# Editing a minibinder against a DinB family protein

The binder covered a patch of helices and loops on a DinB family protein from Planctomycetota. The surface offered leucine, proline and tyrosine side chains to pack against, along with backbone groups available for hydrogen bonds.

Target sequence: MSSVVSEYLDLLDQQRETIFNEIGPMSDTLLWYRPAPKVWSIGEHLDHTRVINCFTRRLLYFYSPLLWPYARLMRSRPYQTAIDDVYKRPGMPMWVGVFWPPRYKPSRPVSIRFLHDKLRKEHHAFRRFFENRDERILGHTVLADPVIGALNLIQWLRVQGFHDAHHYERVHVRLVNPGYASELSAS

Starting binder, 94 residues: SEKKYKIKLRFSVKKGKKADEKRVKNAIEYAKQVIKYVLKRNGEKSKAKVKVKKKDDKKKNRIIFTATFTFKSKSKDLAEKLKKNLEALAKKFN

Computed backbone of the complex, before any changes:
């Protein structure tokens, strides 16, 4: 089966492990401190990443079967697997963060280990979904993103990697420069 | 090899706002935790002491909190990076 889907799944996992290894053990104070009122904490970036992965997975699970008969009809035709990093465009992810803000934390904050475990579980579910399917079907199952446009499932997977990387970069900058405060990201 | 370093941060808030004083306390605790985290990540003893002085700036109707953080490190470069980053934090606060 094609290595491009496996490559994208591996990148999704590798990016996650890289940032969580960089973080290491972290106190709840460090994890949840907002450097300014409208600037997300490290924990908020990671939890938002988890929430978006969960939403995307559920969207793909629920709607993809409706489109599989058409994808089977088209399976012998070519399909795209690549897409550019849409989160490097100015203003692109701004309003997504408005609709899917970080989860309101409970009366006490969750730990860095909890966030890592939950996000790993979401990415394992992505892997099970994609690894069990014919790439030709994945390539012809097309769902519209209201901001980016029509994407097949392979492109959806790649875009999820870019989304995660965007937030992981914000976390990385915070780790090396604790005084740095960027505006809230929509994505 | 192991030397003592001090980082001094100043936080300025308007007089009479308890919410702003809580912001200062949270920022000071965060800065302390940053120092401890960075020391631990670099294999050093994760300890930092903080002393806070409160001064009334009557000219500007503000309260100035000066927090002095003391820690030990074997690395001058690490201590200088910590100082630069925490001074940026205090600048953003103000």
């Amino acid at each position: 089966m094609s290595s491009v889907v496996s490559e994208y799944l591996d990148l999704l996992d590798q990016q996650r492990e890289t940032i969580f290894n960089e973080i290491g053990p972290m106190s709840d104070t460090l994890l949840w401190y907002r450097p300014a009122p409208k600037v997300w904490s490290i924990g908020e970036h990671l939890d938002h990443t988890r929430v978006i992965n969960c939403f995307t997975r559920r969207l793909l699970y629920f709607y993809s079967p409706l489109l599989w008969p058409y994808a089977r009809l088209m399976r012998s035709r070519p399909y795209q697997t690549a897409i550019d990093d849409v989160y490097k465009r100015p203003g692109m992810p701004m309003w997504v963060g408005v609709f899917w803000p970080p989860r309101y934390k409970p009366s006490r904050p969750v730990s860095i280990r909890f966030l890592h475990d939950k996000l790993r579980k979401e990415h394992h579910a992505f892997r099970r979904f994609f690894e069990n399917r014919d790439e030709r079907i994945l390539g012809h199952t097309v769902l519209a993103d209201p901001v980016i446009g029509a994407l097949n499932l392979i492109q959806w997977l790649r875009v999820q990697g870019f989304h995660d990387a965007h937030h992981y970069e914000r976390v990385h900058v915070r780790l090396v420069n604790p005084g740095y405060a960027s505006e809230l990201s929509a994505s | 090899s192991e030397k003592k370093y001090k980082i001094k941060l100043r936080f300025s808030v308007k007089k009479g706002k308890k919410a702003d004083e809580k912001r200062v306390k949270n920022a000071i605790e965060y800065a302390k935790q940053v120092i401890k985290y960075v020391l631990k990540r670099n294999g050093e003893k994760s300890k930092a002491k903080v002393k806070v002085k409160k001064k009334d700036d009557k000219k500007k109707n503000r309260i100035i909190f000066t927090a002095t953080f003391t820690f030990k490190s074997k690395s001058k470069d690490l201590a200088e990076k910590l100082k630069k980053n925490l001074e940026a934090l205090a600048k953003k606060f103000n």

Initially, the binder's first helix set Y30, Q33, V34 and Y37 around target L30. From its second helix, N85 hydrogen bonded to the backbone of target V176, and L89 rested on target G179. All structures and outcomes here were computed rather than measured, with each effect judged by comparing predicted interfaces.

## Variant 1: N to M at position 26, E to H at position 29, Y to N at position 30

This variant was predicted to bind far more weakly than the start. Binder N26 and E29 had only grazed the target, whereas Y30 had lain against target L30 and Y33. Losing that ring was a plausible cause, but the edits came together and yielded no reliable pose.

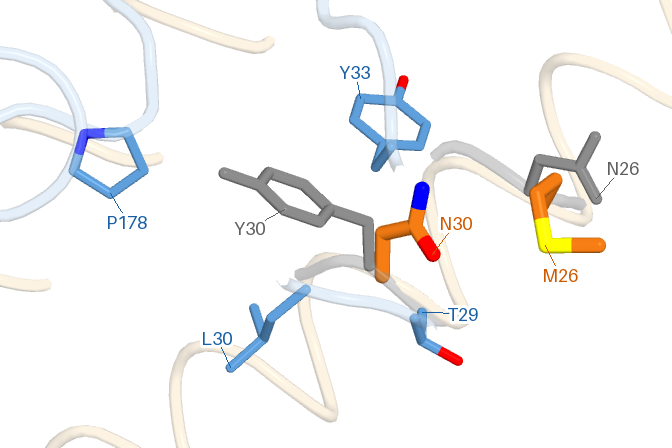
Y to N at position 30 and N to M at position 26, overlaid on the earlier pose, with old side chains gray, new ones orange, and target T29, L30, Y33 and P178 blue. Throughout, dashed lines are the polar contacts of just the one model drawn; the text follows the consensus of the predictions, so the two can differ.

## Variant 2: V to Q at position 34, N to F at position 85, L to A at position 89

Predicted binding was again much weaker, so the starting design stayed. The variant could not be placed confidently. Glutamine brought polarity where valine had met target L30 and P178, phenylalanine lacked asparagine's hydrogen bonding group, and alanine had less reach toward target G179. Any of these could have hurt.

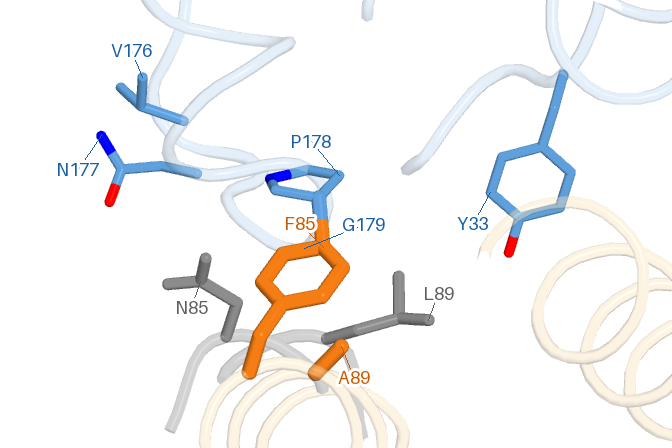
N to F at position 85 and L to A at position 89, with target Y33 and V176 through G179.

## Variant 3: Y to F at position 30, Q to F at position 33

With two phenylalanines, the binder was predicted to bind more tightly and became the best design so far. Its F30 kept the contacts with target L30 and Y33 and added R174, L175 and P178. Binder Q33 had touched target T29 and L30, while F33 met M26, L30 and L175. Both rings probably suited this largely nonpolar patch.

The pose also shifted. Binder N26 settled against target T29 and Y33, and binder V34 reached target L175. Binder Y37 left target M26 and L30 and lost its hydrogen bond to the backbone of target I23.

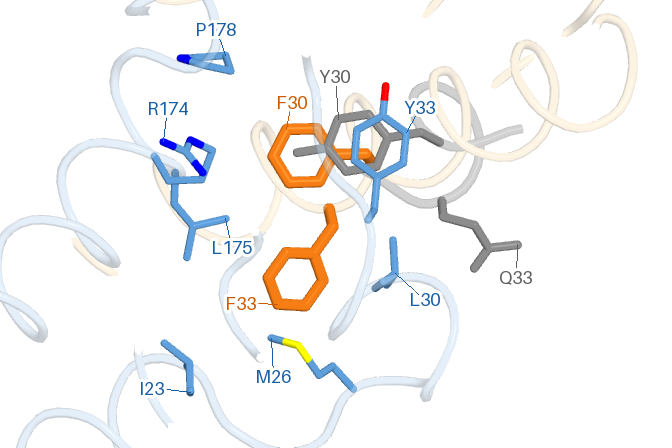
Y to F at position 30 and Q to F at position 33, with target M26, L30, Y33, R174, L175 and P178.

## Variant 4: E to K at position 29, L to Y at position 86

The pair was predicted to bind far more weakly than variant 3 and was dropped. Binder E29 had leaned on target L30, and binder L86 had just brushed target P178. Either the charge reversal or the larger ring might have interfered, but no dependable pose emerged to explain the loss.

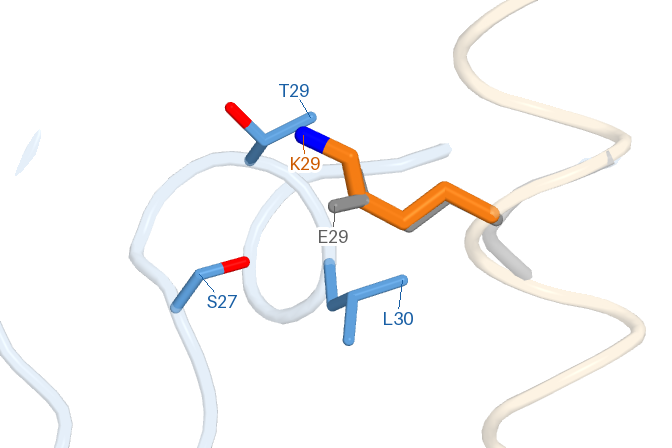
E to K at position 29, overlaid on the earlier pose, with target S27, T29 and L30.

## Variant 5: Y to I at position 37, N to T at position 85

These edits weakened predicted binding sharply and were not kept. Binder Y37 had hydrogen bonded to target H172 while touching E22, I23, L175 and V176, and binder N85 had bonded to the target's V176 backbone. The new pose was uncertain, but isoleucine's side chain cannot hydrogen bond, and threonine may have been too short.

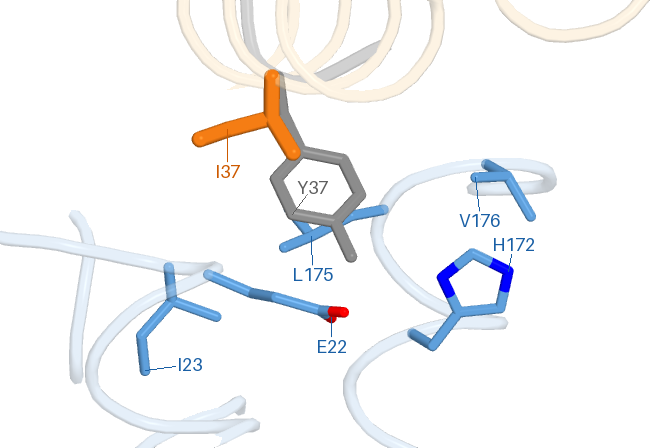
Y to I at position 37, overlaid on the earlier pose, with target E22, I23, H172, L175 and V176.

## Variant 6: R to M at position 41, K to L at position 92

Replacing both positive residues gave much weaker predicted binding, leaving variant 3 in place. Binder R41 had formed a salt bridge with target E22 and a hydrogen bond with H172, while binder K92 had bonded to the backbone of target G179. Neither nonpolar replacement could supply those interactions, and no convincing pose was found.

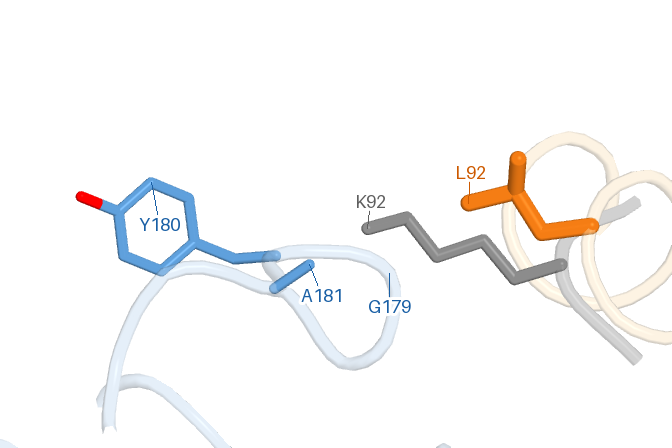
K to L at position 92, overlaid on the earlier pose, with target G179, Y180 and A181.

## Variant 7: A to G at position 27, L to H at position 89, N to Q at position 94

This variant was predicted to bind far more tightly, and all three edits were carried forward. Binder L89 had touched target P35 and P178, whereas H89 met Y33 and P178, plausibly because a flat ring suits tyrosine and proline neighbors. Binder G27 gave up most of alanine's contact with target Y33, perhaps making room. Position 94, in a binder loop, had no consistent contact before or after.

Elsewhere, binder F30 reached target I42, binder L86 met target P178, and binder Y37 gained a hydrogen bond to target E22 while leaving I23. No single edit could be credited.

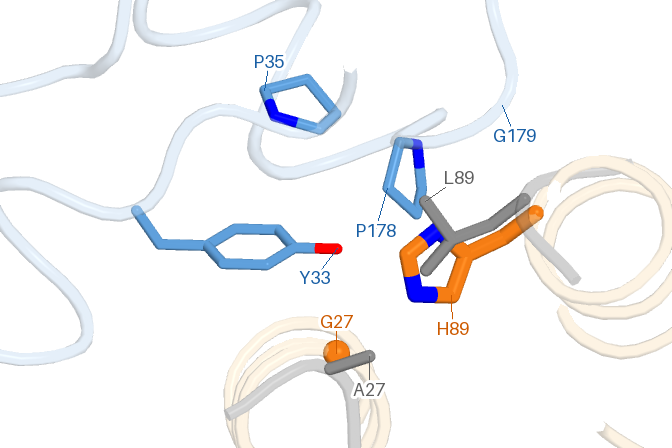
L to H at position 89 and A to G at position 27, with target Y33, P35, P178 and G179.

## Variant 8: R to T at position 41, H to N at position 89

Against variant 7, this pair was predicted to bind much more weakly and was discarded. Threonine could not reproduce arginine's salt bridge to target E22, and asparagine lacked the ring that had met target Y33 and P178. Either loss might have left the pose as uncertain as it was.

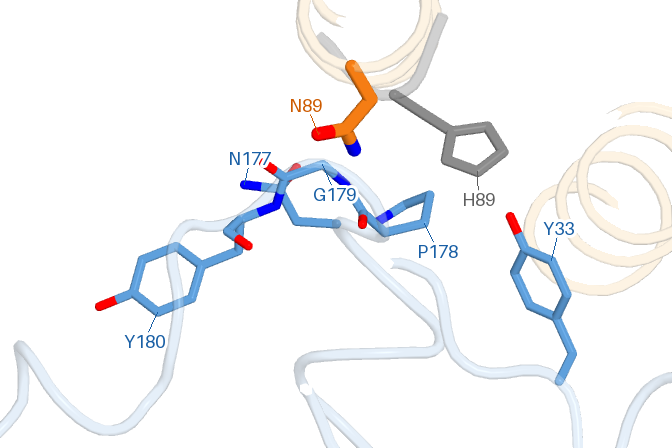
H to N at position 89, overlaid on the earlier pose, with target Y33 and N177 through Y180.

## Variant 9: N to Y at position 26

Tyrosine alone made predicted binding far weaker, so asparagine stayed. Binder N26 had contacted target T29 and Y33, but Y26 retained only T29. Binder H89 also lost target Y33, and binder L86 lost target P178, suggesting that the extra bulk disturbed how the second helix sat.

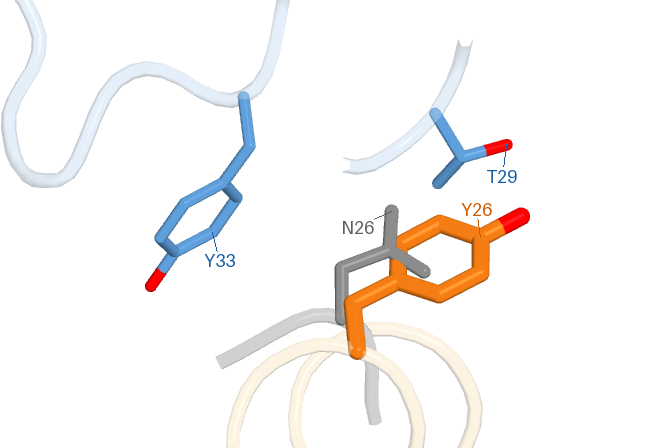
N to Y at position 26, with target T29 and Y33.

## Variant 10: Y to L at position 37, H to N at position 89

Much weaker binding was predicted here too, and variant 7 remained the best design so far. Leucine could not make tyrosine's hydrogen bonds to target E22 and H172, and the binder again lost its histidine ring beside target Y33. Both changes were suspects, with no trustworthy pose to inspect.

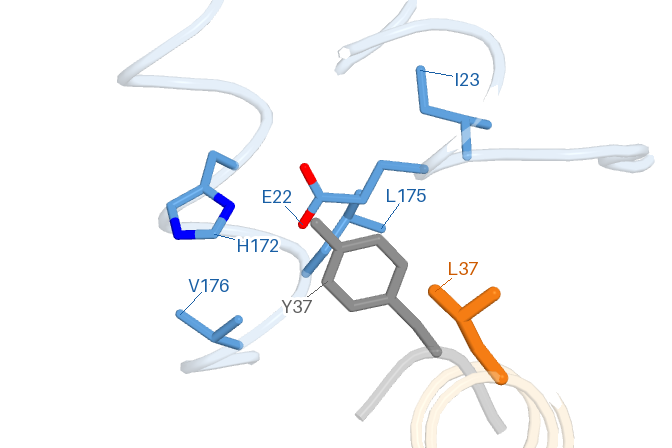
Y to L at position 37, with target E22, I23, H172, L175 and V176.

## Variant 11: H to T at position 89

The threonine variant was predicted to bind far more weakly and was set aside. Although its placement was unresolved, it isolated position 89: a small, branched, polar side chain apparently could not replace histidine against target Y33 and P178.

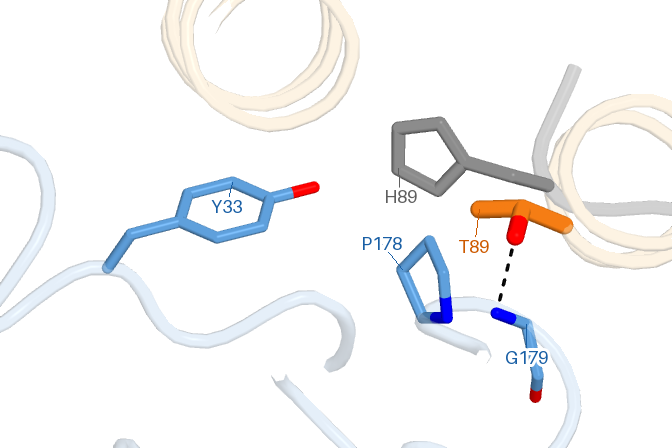
H to T at position 89, with target Y33, P178 and G179.

## Variant 12: N to D at position 26, K to R at position 40, R to W at position 41

Together these edits greatly weakened predicted binding, and none was kept. Aspartate put a charge where asparagine had met target T29 and Y33, and tryptophan removed the salt bridge partner of target E22. Binder K40 had only skimmed target N21 and E22, so its conservative replacement seemed less suspect, though no firm pose supported that reading.

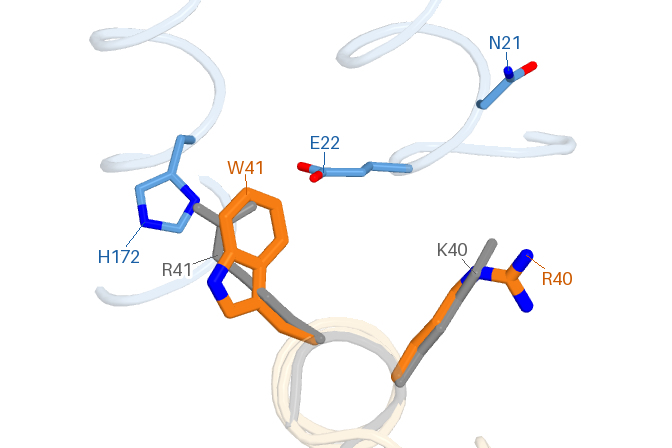
R to W at position 41 and K to R at position 40, overlaid on the earlier pose, with target N21, E22 and H172.

## Variant 13: Y to H at position 37

Histidine gave tighter predicted binding than variant 7, making this the best design so far. Binder Y37 had hydrogen bonded to target E22 and H172. H37 bonded to both the side chain and backbone of target E22 and stayed against L175, giving up H172 and V176. The smaller polar ring may have fitted E22 better. Binder A88 also gained target G179, while binder R41 left target H172.

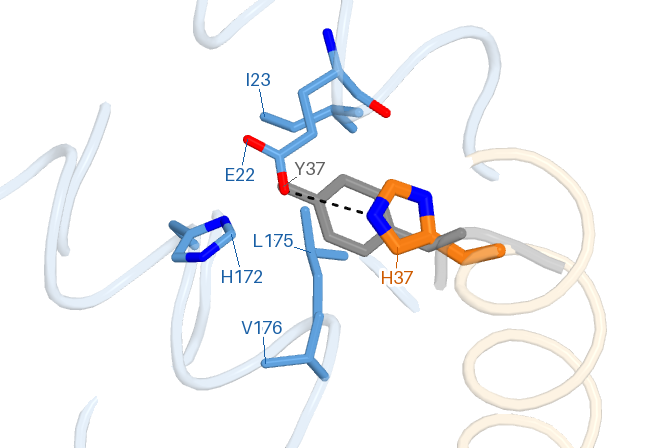
Y to H at position 37, with target E22, I23, H172, L175 and V176.

## Variant 14: N to G at position 26

With glycine, the binder was predicted to bind far more weakly, so variant 13 stood. Binder G26 lost target T29 and scarcely reached Y33. Binder V34 and V38 left target V176, and binder H89 left target Y33, although binder K92 gained a hydrogen bond to the target's P178 backbone. Lost packing or a more flexible helix could have been responsible.

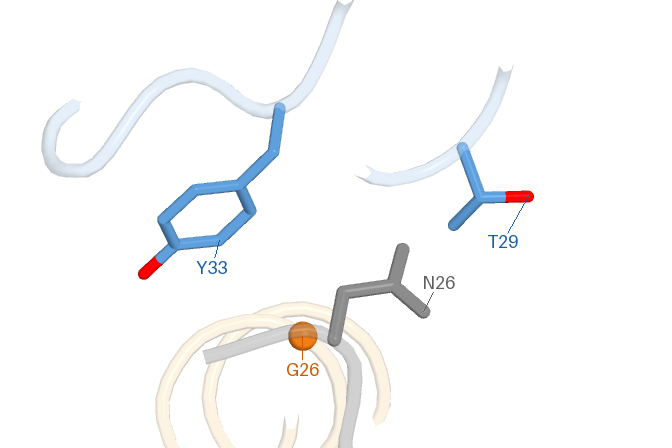
N to G at position 26, with target T29 and Y33.

## Variant 15: V to A at position 13, K to L at position 92, F to H at position 93

This combination was predicted to bind more tightly than variant 13 and was kept. Binder F93 had hardly touched target Y33 and P35, whereas H93 packed against Y33 and hydrogen bonded to it. Binder L92 kept lysine's contact with target G179 but lost P35, and position 13, on a binder strand, made no lasting contact either way.

The new hydrogen bond was a likely contributor, though it was not isolated. Leucine's acceptance at position 92 also suggested that variant 6 had suffered mainly from losing R41, albeit in a different background.

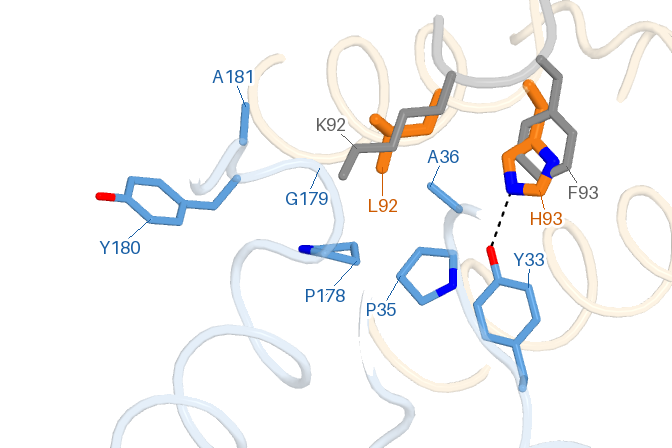
K to L at position 92 and F to H at position 93, with target Y33, P35, P178 and G179.

## What the predictions favor for this target

Variant 15 was the best overall, with a confidently modelled interface and far tighter predicted binding than the start. It combined the edits of variants 3, 7, 13 and 15.

Final binder: SEKKYKIKLRFSAKKGKKADEKRVKNGIEFAKFVIKHVLKRNGEKSKAKVKVKKKDDKKKNRIIFTATFTFKSKSKDLAEKLKKNLEAHAKLHQ

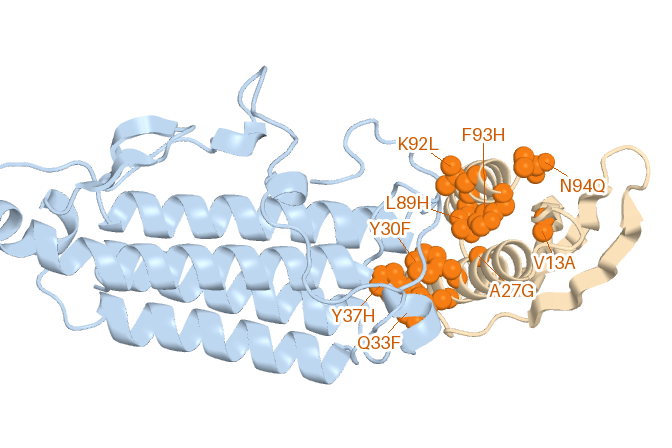
The whole final complex, with the target pale blue, the binder pale orange, and side chains that differ from the start as orange spheres.

The predictions favored a nonpolar center, with binder F30, F33, V34 and V38 covering the patch around target L30, L175, V176 and P178. At one edge, target E22 was best served by a hydrogen bonding ring at binder position 37, histidine over tyrosine, and by arginine at 41. Around target Y33, the preferred binder residues were a compact asparagine at 26 and histidines at 89 and 93. Binder N85 retained its hydrogen bond to the target's V176 backbone.

The clearest things to avoid, each tested alone, were tyrosine or glycine at binder position 26 and threonine at 89. Combined edits also argued, less directly, against removing the ring at 30, placing an aliphatic side chain at 37, or replacing R41 or N85.